Scientist: The target is a histidine kinase/HSP90-like ATPase domain-containing protein from Streptomyces.

Target sequence: MGVGSERDGDAEGRVLARTSHALHGSAGCIAEARRLAAAFLDAARRTYDVMVSAQVKDLTLLIVSELVTNAYKYAPGPMLMNLCITRHMVEISVWDSDSTLPTTHRADPGRVGQHGLEIVTRIARSFGVQRELVGKRITASLPLNGIPAQRLCP

Starting minibinder: SIPEREKEEMMEALEPVLDDDEAYEQHVKLFHAMIEGNQKKIDSLKKELRKAGGGAEGRRIRARIEQIEESRDLWRDILEELKRRRRRR

Folding the sequences together gives this model.
């Protein structure tokens, strides 16, 4: 299932900063991804004077962890993490590679119920999976003003 | 086209890499690894295709090879564009 962009034109604002990180898909890549995302948010807050609360930082790192874990488990190999921030939103995108063998039946990339991504769909304002030519791109966004507490509790 | 849009979105995300020597080199290595991994999968599938012969199994393998070839070509295009933009700085 593809979740399309929820933006209607430029309502979410201009991109203030973006970054891209090459990850090697090793056992330490999740911790590295979290550290890089934290540094990106800290730098963006200082540089552009945007409000990045402790909650938003924690939720961004959680999303990063879940997306990179998913890529590590289901598409081991090189992956690319892209981060983007506006005055209103932070967006996390993970591109993985397809390493499945030709005789392996693959799960449909549109199935969110391939577990490990349920929490992302609950806390992210928007969530999308795009089947690329090889592998997939998973994108999630989170408003900088945080999310209501009811979304954090099932 | 879909591949052209994917390339443009990627190049936008890569813009900050152009000014960071370490990030640039790490991304070049990543894209080489993606291209090489895709080529290894293509080579492996071509061996399987020769064993499978014709019929439905062979057609499935051929379609998969074509998908991976398109992805490899997209990563090559991204890598070449990154190098081109790097040289212009």
């Amino acid at each position: 299932m593809g979740v399309g962009s929820e933006r209607d034109g430029d309502a979410e604002g201009r991109v203030l900063a973006r970054t891209s990180h090459a990850l090697h898909g090793s056992a330490g890549c999740i911790a590295e991804a979290r550290r890089l995302a934290a540094a990106f948010l800290d730098a963006a807050r200082r540089t552009y004077d945007v409000m990045v609360s402790a909650q938003v930082k924690d939720l961004t790192l959680l999303i990063v962890s879940e997306l990179v874990t998913n890529a590590y488990k289901y598409a081991p190999g090189p992956m690319l993490m892209n981060l983007c921030i506006t005055r209103h939103m932070v967006e996390i995108s993970v591109w993985d590679s397809d390493s499945t063998l030709p005789t392996t039946h693959r799960a449909d990339p549109g199935r969110v119920g391939q577990h490990g991504l349920e929490i992302v769909t609950r806390i992210a304002r928007s969530f999308g999976v795009q089947r690329e030519l090889v592998g997939k791109r998973i994108t999630a966004s989170l408003p900088l003003n945080g999310i209501p507490a009811q979304r954090l509790c099932p | 086209s879909i591949p052209e849009r994917e390339k443009e979105e990627m190049m936008e995300a890569l813009e900050p890499v152009l000014d960071d020597d370490e990030a640039y080199e790490q991304h070049v290595k990543l894209f080489h690894a993606m291209i090489e991994g895709n080529q290894k999968k293509i080579d492996s599938l071509k061996k399987e295709l020769r064993k499978a012969g014709g019929g439905a199994e062979g057609r499935r393998i051929r379609a998969r090879i074509e998908q991976i070839e398109e992805s490899r070509d997209l990563w090559r295009d991204i890598l070449e564009e990154l190098k081109r933009r790097r040289r212009r700085r």

All structures and binding outcomes here are computed predictions, untested by experiment.

How does the binder fare with p.Gln26Trp, p.His27Leu and p.Glu48Val, all in helix 2?

Colleague: This mutant is far less likely to bind, by the model. Binder His27 hydrogen-bonds to target Ser20 and rests against Ser20, His21 and Ala22, while binder Gln26 only grazes the target and Glu48 makes no lasting contact. The mutant cannot be placed reliably. Leucine's inability to form that hydrogen bond may matter, but the three effects are inseparable.

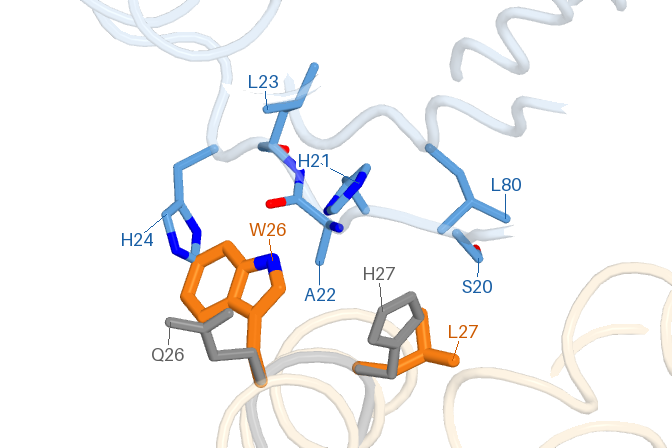
Replacements p.Gln26Trp and p.His27Leu are overlaid on the earlier pose, with old side chains gray, new ones orange, and target Ser20 through His24 and Leu80 blue. In every panel, a dashed line is a polar contact in that particular model; the description keeps to bonds found in a majority of the models.

Scientist: What about p.Trp75Lys, in helix 3?

Colleague: It underperforms badly in silico, with no dependable binding arrangement. Binder Trp75 has no consistent target contact in the starting design, so contacts don't explain this. Its large ring may support packing that a charged lysine cannot.

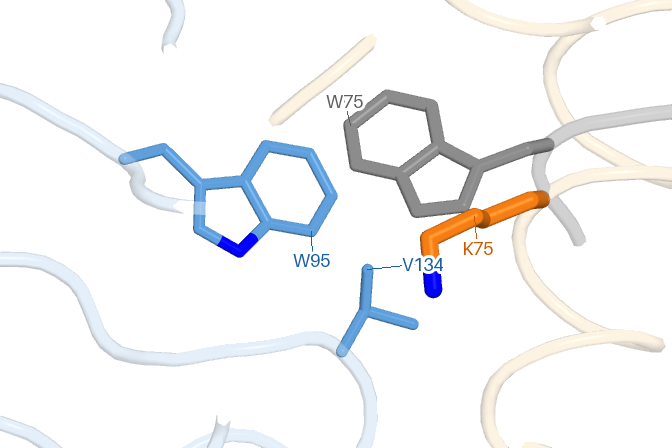
Replacement p.Trp75Lys is shown with target Trp95 and Val134.

Scientist: And p.Gln26Glu, in helix 2?

Colleague: That is a better predicted binder and becomes the baseline. Glutamine merely brushes target Ala22, whereas glutamate hydrogen-bonds to target His24. A carboxylate is a good acceptor for histidine, which plausibly explains the gain. Binder Glu12 also trades a backbone hydrogen bond to target Arg18 for a salt bridge.

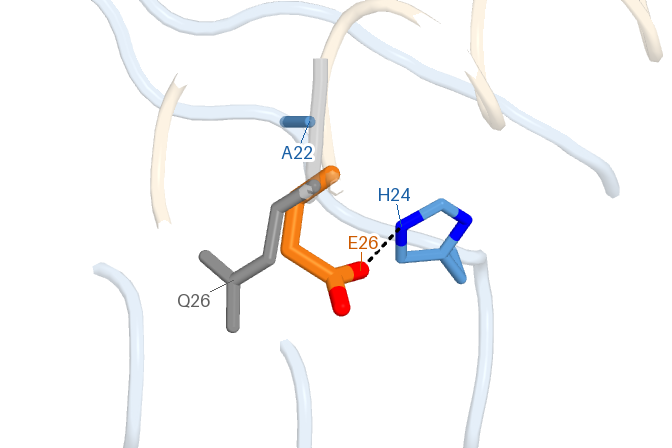
Replacement p.Gln26Glu is shown with target Ala22 and His24.

Scientist: What does p.Met34Tyr do, further along that helix?

Colleague: It is computed to be strongly unfavorable. The methionine lies against target Pro78 and Met79, and with tyrosine no convincing complex emerges. A rigid ring probably fits poorly where a flexible chain can adapt.

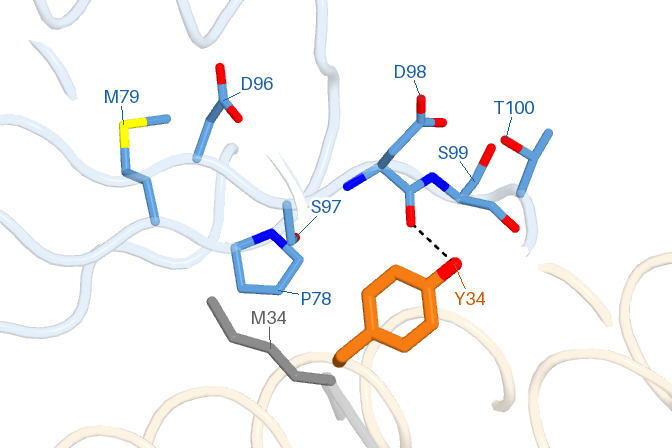
Replacement p.Met34Tyr appears with target Pro78, Met79 and Asp96 through Thr100.

Scientist: Suppose we pair p.Ile2Ser, in the N-terminal loop, with p.Glu70Asn, in helix 3?

Colleague: The pair makes a poorer predicted binder. Neither residue at binder position 2 holds a target contact, and both at position 70 only skim target Leu133, so the contacts offer little explanation.

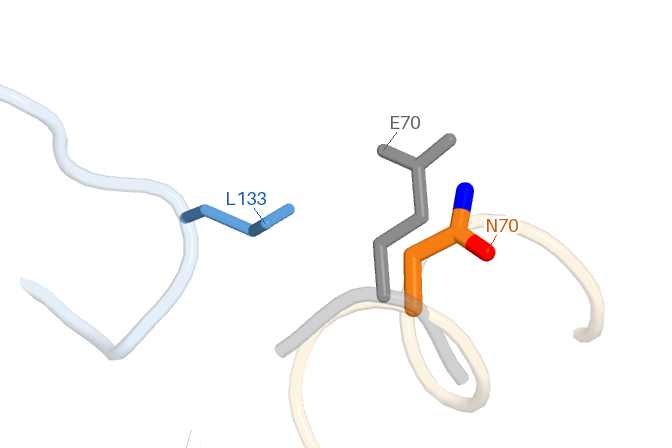
Replacement p.Glu70Asn of the double mutant appears with target Leu133.

Scientist: And p.Glu70Asn alone?

Colleague: By the model, it is much less likely to bind than the baseline. No reliable pose remains, which the glutamate's faint contact with target Leu133 doesn't account for. The double mutant's smaller loss suggests that binder Ser2 softens the damage.

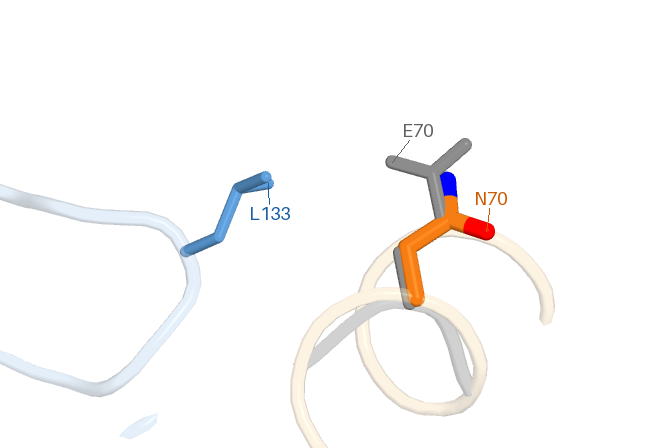
Replacement p.Glu70Asn is overlaid on the earlier pose beside target Leu133.

Scientist: What happens with p.Ala13Met in helix 1, plus p.Gln67Glu and p.Arg86Lys in helix 3?

Colleague: This mutant outperforms the baseline in silico, and all three replacements carry forward. Binder Ala13 scarcely reaches the target's strands, while Met13 settles against target Asn82 and Trp95, with a backbone hydrogen bond to Asn82. Binder Glu67 and Lys86 make no persistent contact here, and Glu12 loses its salt bridge. Better filling by the long, nonpolar methionine is a reasonable guess, though no mutant isolates it.

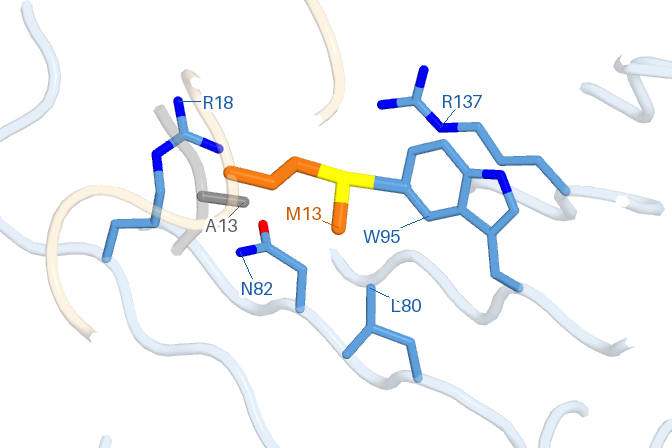
Replacement p.Ala13Met is shown with target Arg18, Leu80, Asn82, Trp95 and Arg137.

Scientist: How about p.Glu6Lys, in helix 1?

Colleague: It gives a far poorer predicted binder, without a trustworthy pose. Binder Glu6 sits near the like charge of target Glu132, so a reversal might look attractive. But it also leans on target Glu132 and Leu133 and hydrogen-bonds to the backbone of Leu133 and Val134. Lysine's side chain cannot accept such bonds, which probably outweighs any relief of repulsion.

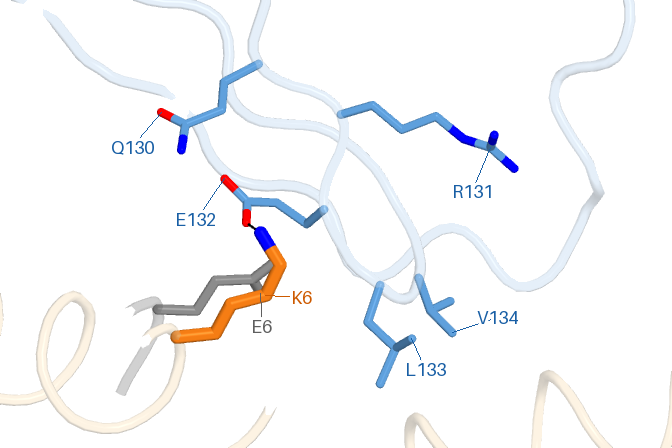
Replacement p.Glu6Lys appears with target Gln130 through Val134.

Scientist: What comes of p.Leu74Gly, in helix 3?

Colleague: It is computed to be favorable and joins the baseline. Leucine presses against target Leu133 and Val134, which glycine hardly meets. Binder Ile2 now contacts both, and Met13 reaches target Arg137, although binder Glu6 loses its bond to target Val134. Glycine usually destabilizes helices, but removing bulk may let the binder sit better against this target loop.

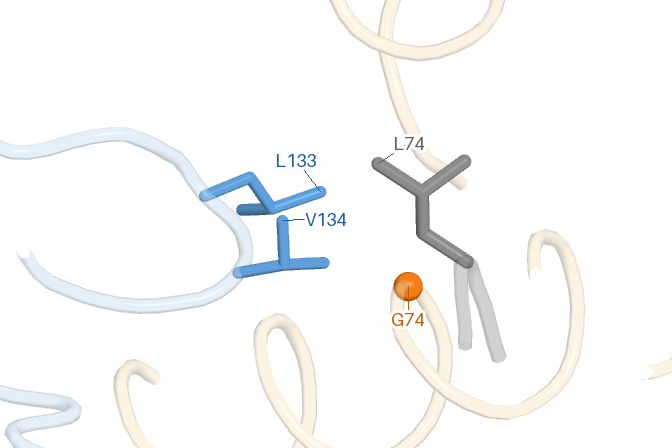
Replacement p.Leu74Gly is shown with target Leu133 and Val134.

Scientist: And p.Val17Ala in helix 1, with p.Glu26Met and p.Leu30Val in helix 2?

Colleague: Together they underperform by a wide margin in silico. Binder Met26 touches target Ala22 and His24, which Glu26 only grazes in this baseline. However, binder Leu30 spans target Ala22, Pro78, Met79 and Leu80, and the shorter valine keeps only Ala22 and Pro78. Binder position 17 also loses a faint contact with target Ser20. Thinner hydrophobic packing could be responsible, but no single replacement can be blamed.

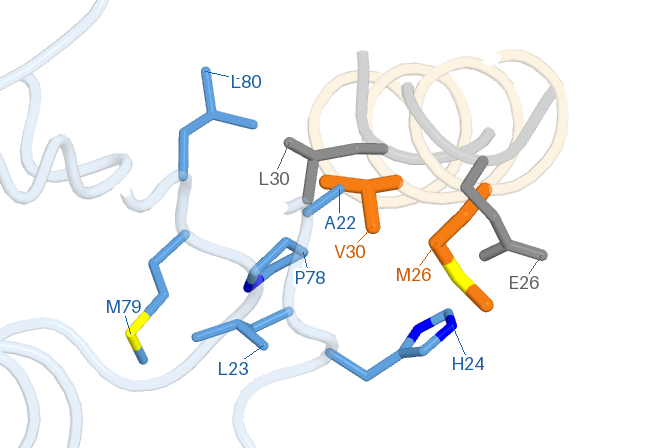
Replacements p.Leu30Val and p.Glu26Met appear with target Ala22 through His24 and Pro78 through Leu80.

Scientist: What about p.Ile2Ser again, now with p.Ile68Ala in helix 3?

Colleague: The model finds this mutant more likely to bind, so it becomes the baseline. Binder Ile2 gives up target Leu133 and Val134, Ile68 gives up a glancing contact with target Ser99, and neither new residue engages. Meanwhile binder Leu30, Met34 and Glu70 gain contacts with target His24, Met79 and Leu133, respectively. The benefit may come indirectly, from a shift in seating.

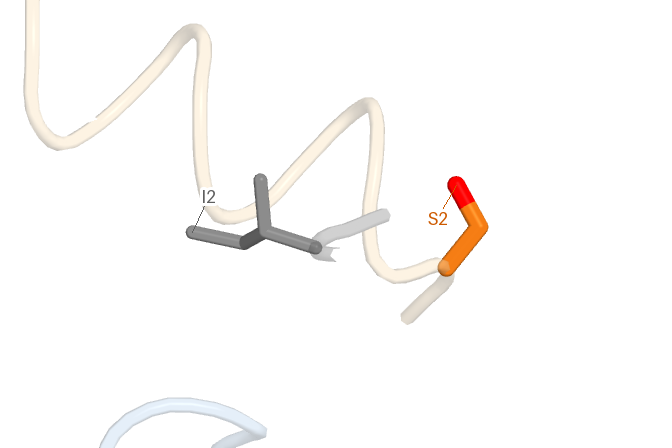
Replacement p.Ile2Ser is shown with the old binder overlaid on the new pose and no target residue near enough to draw.

Scientist: How do p.Phe31Leu in helix 2 and p.Ile78Met in helix 3 fare?

Colleague: The combination is computed to be highly unfavorable. Binder Met78 contacts target Val134 more fully than isoleucine does, while Leu31 loses phenylalanine's light touch on target Leu80. Binder Ser71 also loses its hydrogen bond to the backbone of target Val134, though binder Glu6 gains one. These mixed changes don't explain so large a drop.

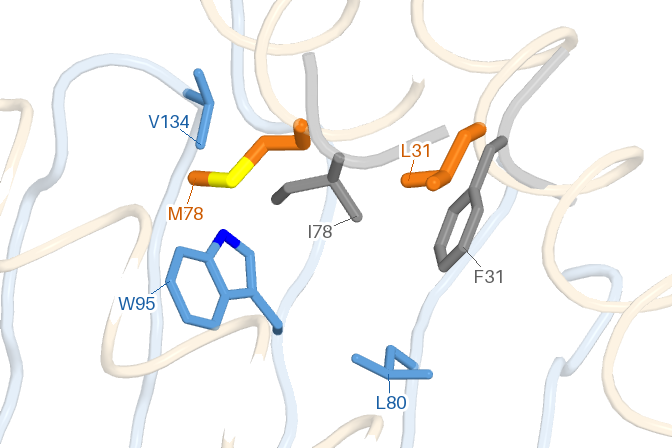
Replacements p.Ile78Met and p.Phe31Leu appear with target Leu80, Trp95 and Val134.

Scientist: And p.Glu6Asp in helix 1 with p.Glu67Met in helix 3?

Colleague: That mutant is a poorer predicted binder. In this baseline, binder Glu67 hydrogen-bonds to target Ser99 and forms a salt bridge with Arg131. Methionine exchanges those for packing against target Thr100 and Leu101. The shorter binder Asp6 stays near the negative target Glu132 but lacks the bond to Leu133's backbone. Either loss of polar contacts could contribute.

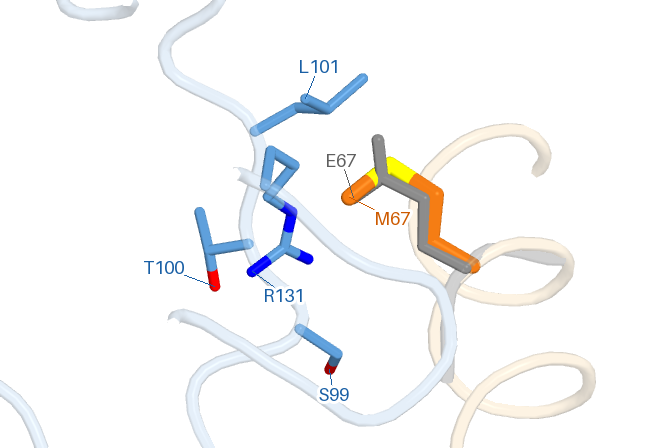
Replacement p.Glu67Met is shown with target Ser99, Thr100, Leu101 and Arg131.

Scientist: What does p.Glu70Asn do on the present baseline?

Colleague: It performs about the same in silico and isn't kept. Both side chains lie against target Leu133, although binder Ser71 loses its bond to that residue's backbone. Given the earlier losses, this replacement's effect seems to depend on the surrounding sequence.

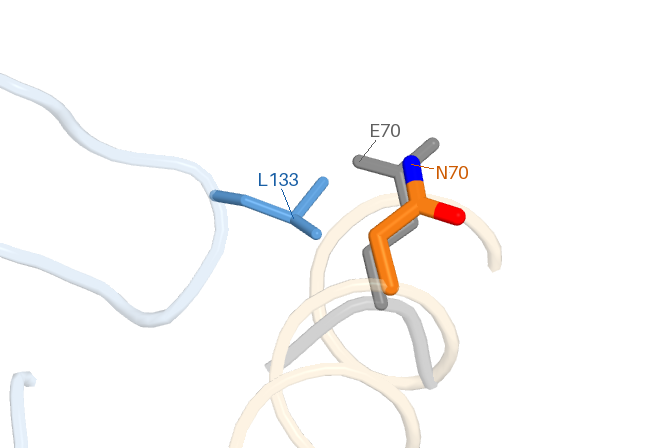
Replacement p.Glu70Asn is shown beside target Leu133.

Scientist: And p.Arg50Lys, in helix 2?

Colleague: Predicted binding is essentially unchanged, and the baseline stays. Neither residue makes a lasting target contact, and both are positive, which fits a neutral result.

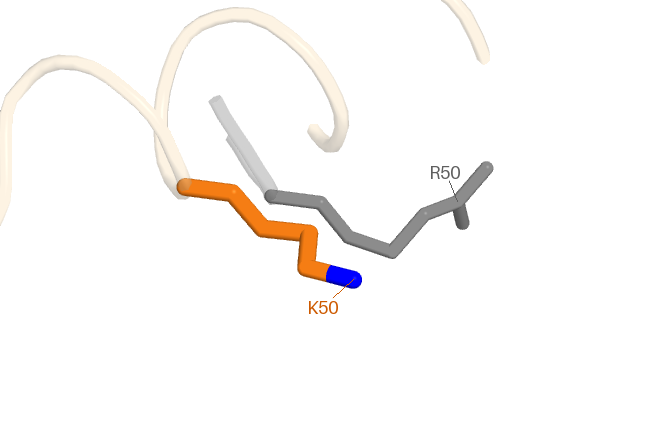
Replacement p.Arg50Lys appears with no target residue near enough to draw.

Scientist: Which design is best overall?

Colleague: The one carrying p.Ile2Ser, p.Ala13Met, p.Gln26Glu, p.Gln67Glu, p.Ile68Ala, p.Leu74Gly and p.Arg86Lys. It is a far better predicted binder than the start, with a confidently modelled interface.

Its sequence: SSPEREKEEMMEMLEPVLDDDEAYEEHVKLFHAMIEGNQKKIDSLKKELRKAGGGAEGRRIRARIEEAEESRDGWRDILEELKRRKRRR

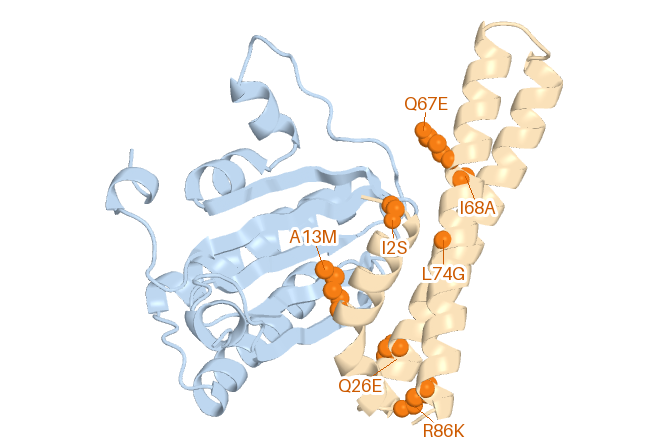
The final complex is shown with the target pale blue, the binder pale orange and side chains that differ from the start as orange spheres.

Scientist: So what does this target want from a binder?

Colleague: The predictions favor a nonpolar center. Binder Met10, Met13 and Trp75 together cover the target's strands around Leu80, Asn82 and Trp95, while binder Leu30 and Met34 cover target Pro78 and Met79. Long hydrophobic chains appear to suit these positions, with a large aromatic ring at 75.

Around that center they favor polar partners. Binder Glu9, Glu12 and Glu67 pair with target Arg137, Arg18 and Arg131, respectively, and binder Glu26 and His27 hydrogen-bond to target His24 and Ser20. The target's Leu133 and Val134 loop offers backbone hydrogen bonds to binder Glu6, Ser71 and Trp75, and glycine is preferred to leucine at nearby binder position 74.

They disfavor lysine at binder position 6 or 75 and tyrosine at 34, while asparagine at 70 is neutral at best. Shortening Glu6 or Leu30, making positions 27 or 67 nonpolar, and altering Phe31 with Ile78 also look risky, though that evidence comes only from combined replacements.